Scientist: The target is the co-chaperone DjlA N-terminal domain-containing protein from Nitrobacteraceae.

Its sequence is: MAGRKSTVIVVPGESGRVMFGSIKAFISRAIEDASQRKNVEQRELLIVTAALLIHVATVHSELSDIRRARLHAIFKSHYGLDDAPTTQLLVNADALARSAVDLYRFTRRLNELLDDDGRRRIVQLMWETVYADQRVNEFEENLIWRAADLLGVSSRQRVELRQRVIAGIKNLAAVSA

The starting minibinder is: PSEEEIKHIKLWIEELKELIEFVEKYIEELENDLHDELTGNGFGLVPSKIEELIEEIALLKGIVEWLEEQLEEAEGML

This is the structural model for those sequences.
Amino acid sequence: MAGRKSTVIVVPGESGRVMFGSIKAFISRAIEDASQRKNVEQRELLIVTAALLIHVATVHSELSDIRRARLHAIFKSHYGLDDAPTTQLLVNADALARSAVDLYRFTRRLNELLDDDGRRRIVQLMWETVYADQRVNEFEENLIWRAADLLGVSSRQRVELRQRVIAGIKNLAAVSA
Amino acid sequence: PSEEEIKHIKLWIEELKELIEFVEKYIEELENDLHDELTGNGFGLVPSKIEELIEEIALLKGIVEWLEEQLEEAEGML
């Protein structure tokens, strides 16, 4: 743990300034590149999540206005997006969801990025989306069950997450009354 | 030091302060992301991604410390 010895202080000339300028440029570029990679990864996670939620919510019919509003609220409240970025995300995700053949495309990517807690959150969000208009049909239930299976969420946890969403809806209705 | 040398030292000091501020802003962004993950308000990322975030923050703080040493040396020239 030797402290830094007294440094001979040299007034920076053009040589010293050029050398430091190269270090500054290197550090700035490295940070900008890392930040861009992080932003790309975050956008991919968000769009795949949104596409999966839309896919589930449109298995039987077009996306209702109530479910669309819930999706908007989900991405604002759970992922901290502002209105405009959320709207753009859902437009892009709708296009991706319409191009998808099956659930595996979405769940495989989520499994690569998310741990068990993150995967359970996705299952909870699927229930929140479809329960937005309080009309869940068997096509949606079956698809959510299949998606949860592909995400590796246990049968017990799938039931618990659904019950948590139902309880949350009842609590909101009670407070509003 | 000459008037010209003082001018160059002051420009160098300003560049160091700007770079420190730039790096510190990025650290703050990463610390907010880490806080969100640790408090259950994040994405639920795999542990290796959380570890990468922790390691990146530590590296950046080391860079700031080195830059602060350069700044202190430059200020001592005045």

Colleague: All the structures and effects on binding here are computed predictions, not laboratory measurements.

Scientist: What happens with F22->A, G44->F and M77->Q in the binder?

Colleague: Predicted binding is about the same, so the parent sequence stays. The binder shifts, and A22 gives up the ring's contacts with target S28 and I31. In the loop, F44 loses glycine's backbone hydrogen bond to target D115 and only grazes L113. Q77 trades target P12 for I9 and a hydrogen bond to the V10 backbone, which may help offset the losses.

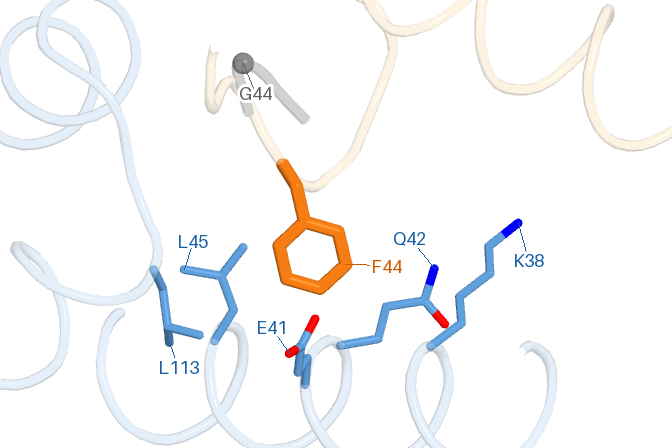
G44->F near target Q42, L45 and L113, with the old binder overlaid on the new pose, the old residue gray, the new one orange and target residues blue. In every panel, a dashed line is a polar contact in that particular model; the text goes by what most predictions agree on, which may be fewer bonds.

Scientist: And W66->Y, in the second helix?

Colleague: Again the design is predicted to bind about as tightly, and it is not kept. Tryptophan rests against target I23, whereas tyrosine just brushes V8, and binder L67 leaves target F20. The contacts don't explain why this costs so little.

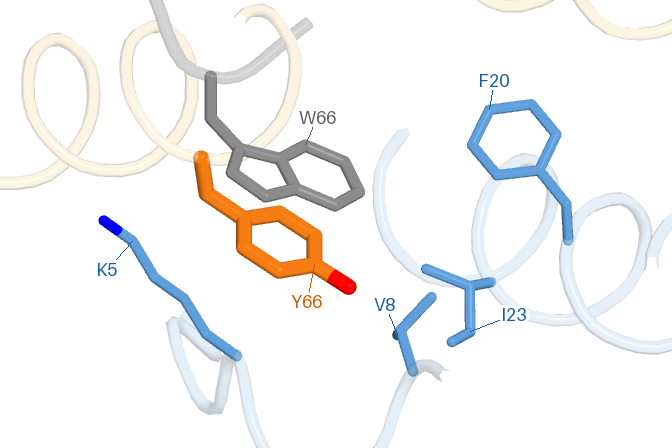
W66->Y with target V8, F20 and I23.

Scientist: What about E15->D, L16->M and L30->F, all in the first helix?

Colleague: This design is predicted to bind much more tightly and becomes the parent sequence. E15 hardly reaches target F20 and K24, but the shorter D15 meets F20 and forms a salt bridge with K24. M16 keeps target F20 and adds V10, while F30 extends leucine's contact with target K38 to S35. Each could contribute, and this design can't separate them.

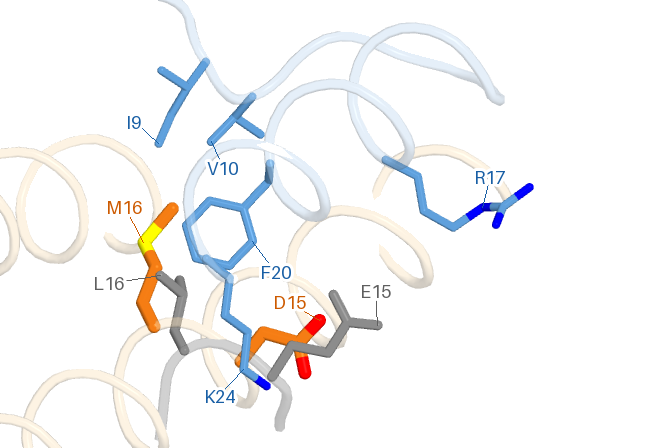
E15->D and L16->M with target V10, F20 and K24.

Scientist: How does F22->W do?

Colleague: It is predicted to bind more weakly, so F22 stays. Either ring lies against target S28, I31 and E32. However, binder D15 and E18 both lose their salt bridges to target K24, while binder E56 gains one to R37. The larger ring may nudge the first helix out of its favored position.

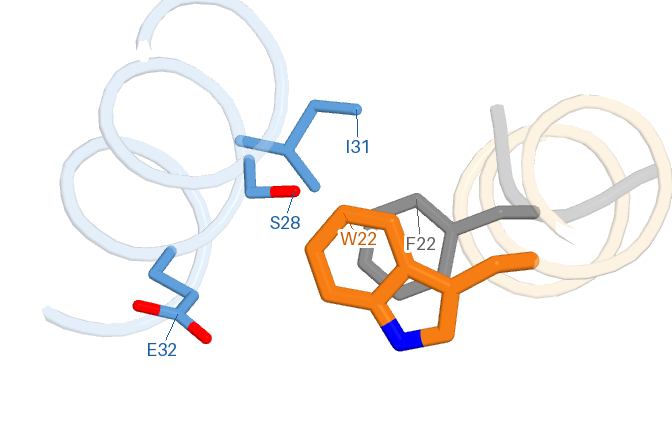
F22->W with target S28, I31 and E32.

Scientist: Suppose the changes are L19->K, V23->S and Q70->I.

Colleague: Then the design is predicted to bind far more weakly and is dropped. It has no reliable placement on the target, so its new contacts are unknown. In the parent sequence, L19 lies against target K24 and I27, V23 meets I31, and Q70 skims T7 and I9. Putting a charge and a hydroxyl on that hydrophobic face of the first helix is a plausible cause.

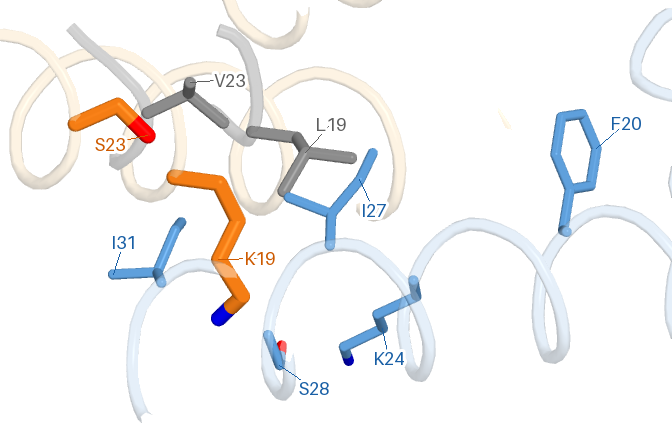
L19->K and V23->S with target K24, I27 and I31.

Scientist: What does F43->I do in the loop?

Colleague: The binder is predicted to bind much more weakly, with no dependable bound structure, so F43 remains. Its ring nestles among target Q42, L45, L46 and Y79. Isoleucine is hydrophobic too, but being shorter and branched near the backbone, it probably can't fill that pocket.

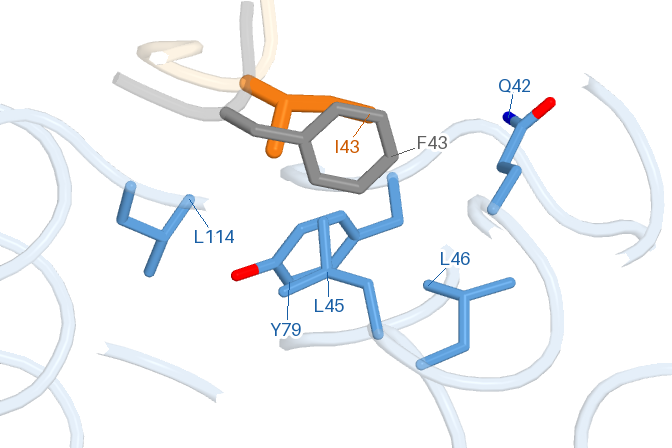
F43->I with target Q42, L45, L46 and Y79.

Scientist: And G44->P with E56->L and E73->P?

Colleague: That combination is predicted to bind far more weakly and is set aside. Proline has no amide hydrogen, and the backbone bond from position 44 to target D115 disappears. The binder shifts, with P44 against target L114, R121 and I122 and hydrogen bonded to Q42, while binder W12 leaves target V10, G16 and R17. L56 meets target A30 instead of grazing A34. P73 makes no lasting contact and may distort the second helix, so the blame could be shared.

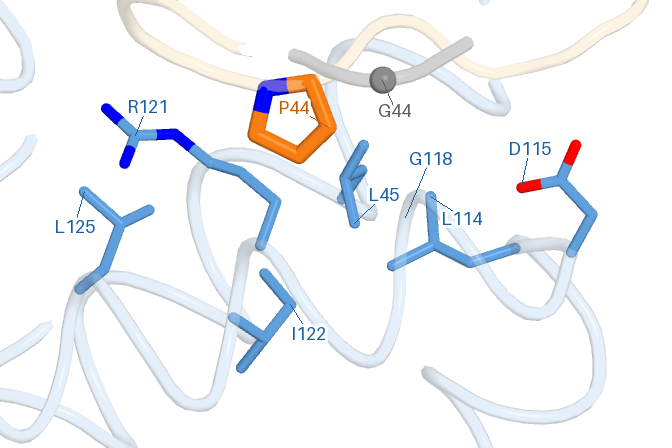
G44->P with target L114, D115, R121 and I122.

Scientist: What comes of L19->G, F30->Y and I63->V?

Colleague: The design is predicted to bind much more weakly, and the parent sequence stands. No trustworthy complex emerges. Binder L19 and I63 both touch target I27, so trimming both may leave a gap there, and glycine also tends to destabilize helices. The effect of adding a hydroxyl to F30, beside target S35 and K38, can't be singled out.

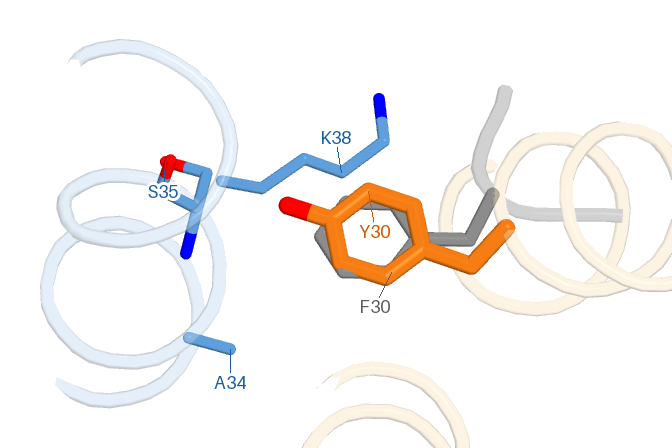
F30->Y with target A34, S35 and K38.

Scientist: How about W12->M, in the first helix?

Colleague: With that one change, the design is predicted to bind much more tightly, and it becomes the parent sequence. Tryptophan spreads over target V10, V11, G16 and R17, whereas methionine settles against V10 and F20. Binder H8 also gains contacts with target E14 and R17, including a hydrogen bond to R17. The slimmer, flexible side chain seems to suit this hydrophobic spot and let the neighboring turn of helix engage.

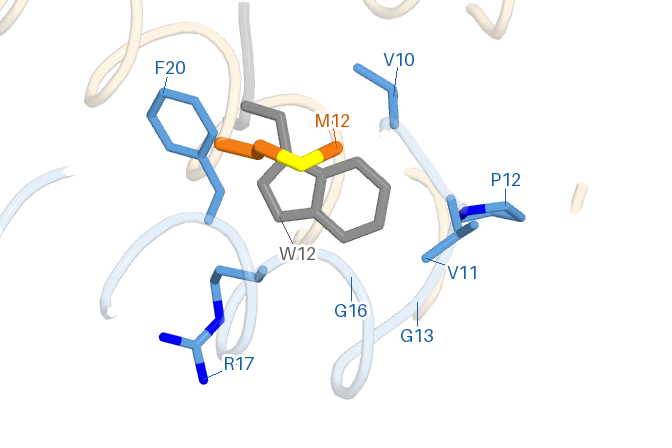
W12->M with target V10, G16, R17 and F20.

Scientist: What about L19->E by itself?

Colleague: It is predicted to bind far more weakly, with no clear placement, so L19 is retained. Glutamate might seem a partner for target K24, but leucine contacts both that lysine and I27. A carboxylate would probably have to shed water there while covering the nonpolar surface poorly.

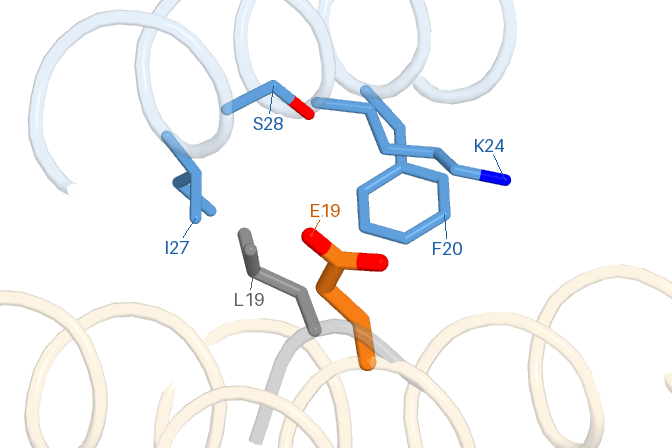
L19->E with target F20, K24 and I27.

Scientist: Take H8->R, D33->Y and F43->W together.

Colleague: This design is predicted to bind more weakly and isn't carried forward. R8 forms a salt bridge with target E14 but lacks histidine's hydrogen bond to R17. Y33 gives up aspartate's salt bridge to target K38 and hydrogen bond to Q42. W43 still occupies its pocket, hydrogen bonding to target Q42 and reaching T49 and L114. The lost polar links may outweigh that extra reach, though tryptophan isn't tested alone.

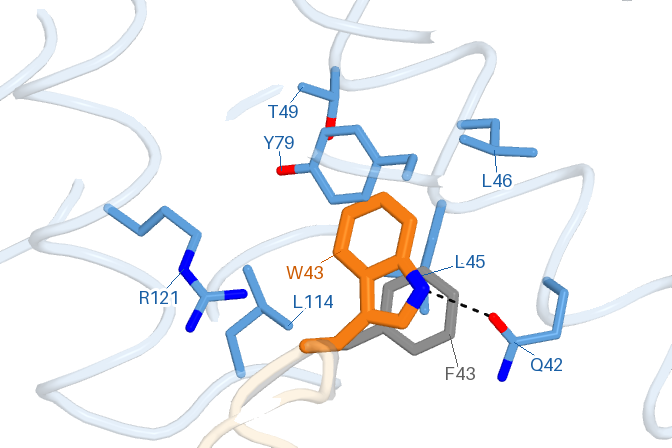
F43->W with target Q42, L45, L46, T49, Y79 and L114.

Scientist: What does M16->L, a return to the starting residue, give?

Colleague: A design predicted to bind much more weakly, so M16 stays. Both side chains touch target F20, and the local contacts don't explain the difference. Farther off, binder H8 loses target G13, E14 and its hydrogen bond to R17, although the second helix gains contacts. Methionine may help seat the beginning of the first helix.

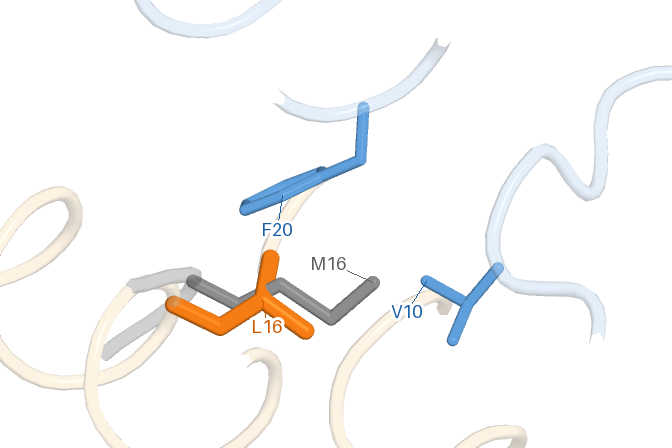
M16->L with target V10 and F20.

Scientist: And L45->F in the binder's loop?

Colleague: That one is predicted to bind more weakly, and leucine is kept. It only skirts target L45 and L113 through D115, while phenylalanine presses against target Q42, L45 and L113. Yet the hydrogen bonds from binder E29 to target S35 and from binder D33 to target Q42 vanish. The added bulk may disturb that polar network.

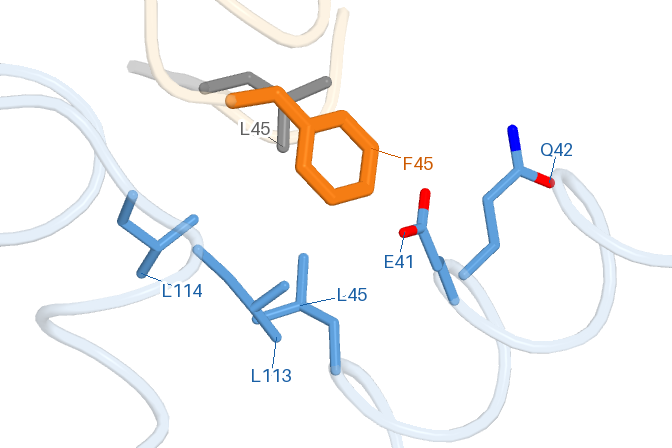
Binder L45->F with target Q42, L45 and L113.

Scientist: How do F22->K, F30->L and V46->S fare?

Colleague: The resulting design is predicted to bind more weakly, leaving the parent sequence in place. K22 gains a salt bridge to target E32 but loses I31, and L30 keeps target K38 but loses S35. S46 preserves the backbone bond to target L113 without valine's packing against L113 and L114. Binder E29 and D33 also lose polar links. The new charge pair apparently can't make up for all this.

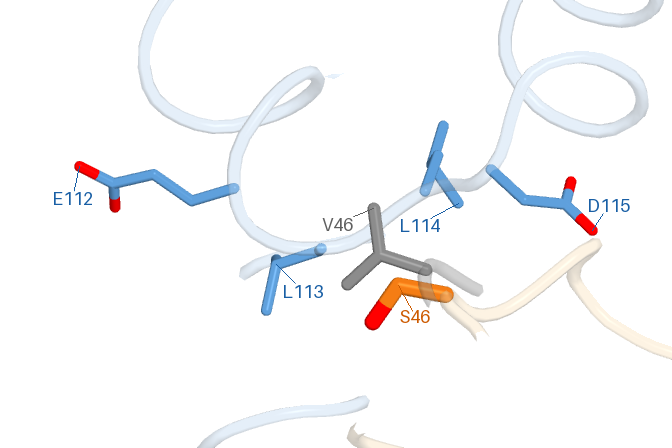
V46->S with target L113, L114 and D115.

Scientist: What happens with L19->H?

Colleague: It is predicted to bind far more weakly and is discarded, with no credible bound arrangement. Histidine is mostly neutral, so charge is unlikely to be the only problem at this position. Its flat, polar ring is probably a poor substitute for leucine against target K24 and I27.

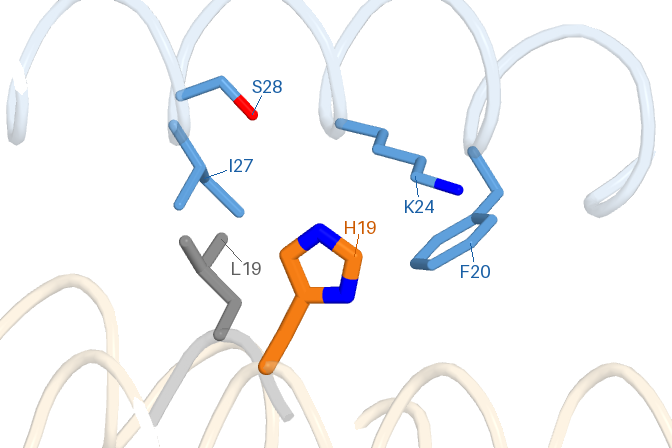
L19->H with target K24, I27 and S28.

Scientist: And L19->D, Y26->N and M77->W?

Colleague: This design too is predicted to bind much more weakly, so none of them is kept. Its position on the target is too uncertain to read contacts from. Besides L19, it replaces Y26, which lies along target I31 and S35, and M77, which covers target V10 through P12. Given the glutamate result, D19 alone might account for the drop.

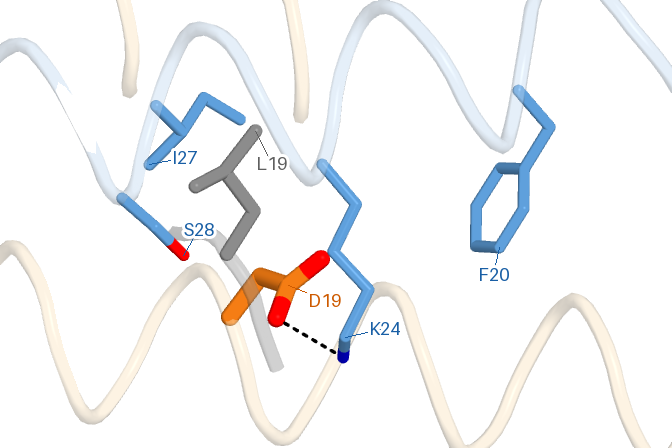
L19->D with target F20, K24 and I27.

Scientist: What about F30->H, G44->A and K49->F?

Colleague: With those, the binder is predicted to bind far more weakly, and the parent sequence holds. H30 loses target S35 and scarcely reaches K38. F49 swaps lysine's salt bridge with target E41 for contact with L113, and binder E29 and D33 lose polar links. A44 keeps the backbone bond to target D115 and adds contact with D117, so the other two changes look the likelier causes.

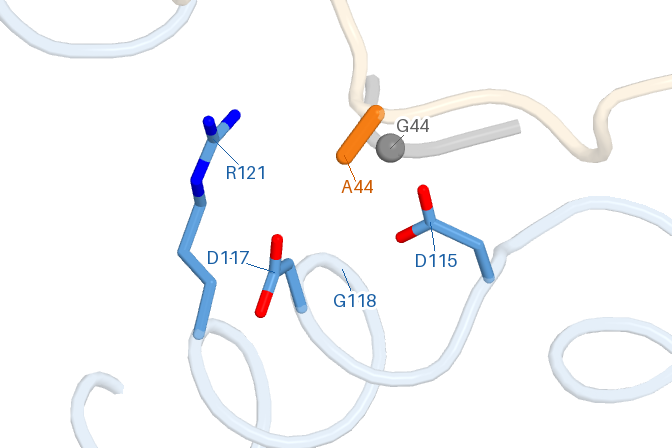
G44->A with target D115, D117 and R121.

Scientist: How does E73->L do in the second helix?

Colleague: Predicted binding is essentially unchanged, so E73 stays. Both residues lie against target V8 and V10, and binder Q70 picks up packing against target I9. Glutamate's methylene groups may already supply the nonpolar contact that leucine offers.

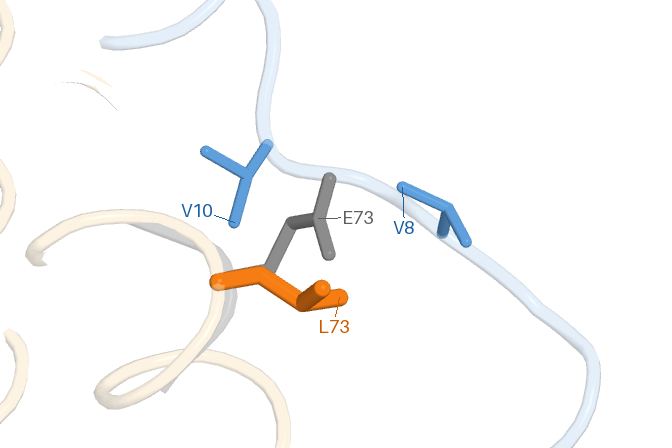
E73->L with target V8 and V10.

Scientist: Which design is best overall?

Colleague: The one carrying W12->M, E15->D, L16->M and L30->F. It is predicted to bind much more tightly than the start, and its interface is modelled with confidence.

Its sequence is: PSEEEIKHIKLMIEDMKELIEFVEKYIEEFENDLHDELTGNGFGLVPSKIEELIEEIALLKGIVEWLEEQLEEAEGML

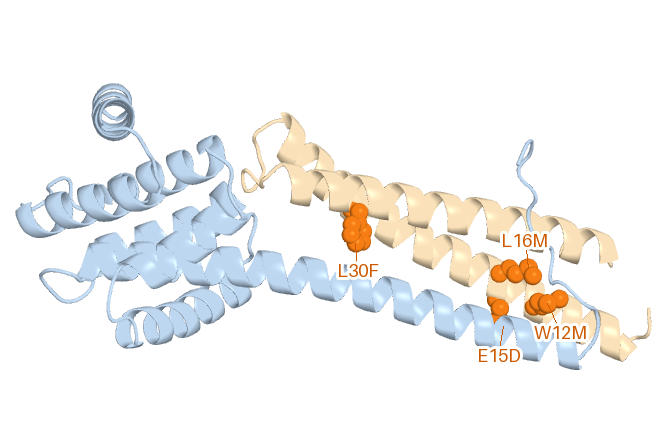
The whole final complex, with the target pale blue, the binder pale orange and the side chains that differ from the start as orange spheres.

Scientist: So what does this target want from a binder?

Colleague: The predictions favor a first helix with a closely fitted hydrophobic face: methionines at 12 and 16 against target F20, leucine at 19 against K24 and I27, and F22, V23, Y26 and F30 along the target helix from S28 to K38. Polar partners border that face, with binder H8 at target R17, D15 and E18 at target K24, and E29 and D33 at target K38.

In the loop, they favor phenylalanine at 43 in the pocket by target L46 and Y79, with backbone bonds from G44 and V46 to target D115 and L113. Binder K49 pairs with target E41, and positions 66, 73 and 77 farther along the second helix appear more forgiving.

They disfavor polar or charged residues at 19, isoleucine at 43, leucine at 16, tryptophan at 12 or 22, and phenylalanine at 45. Prolines at 44 and 73 are suspect, though tried only in combination. Extra bulk deserves particular care, because a side chain can gain contacts of its own while the binder loses hydrogen bonds and salt bridges nearby.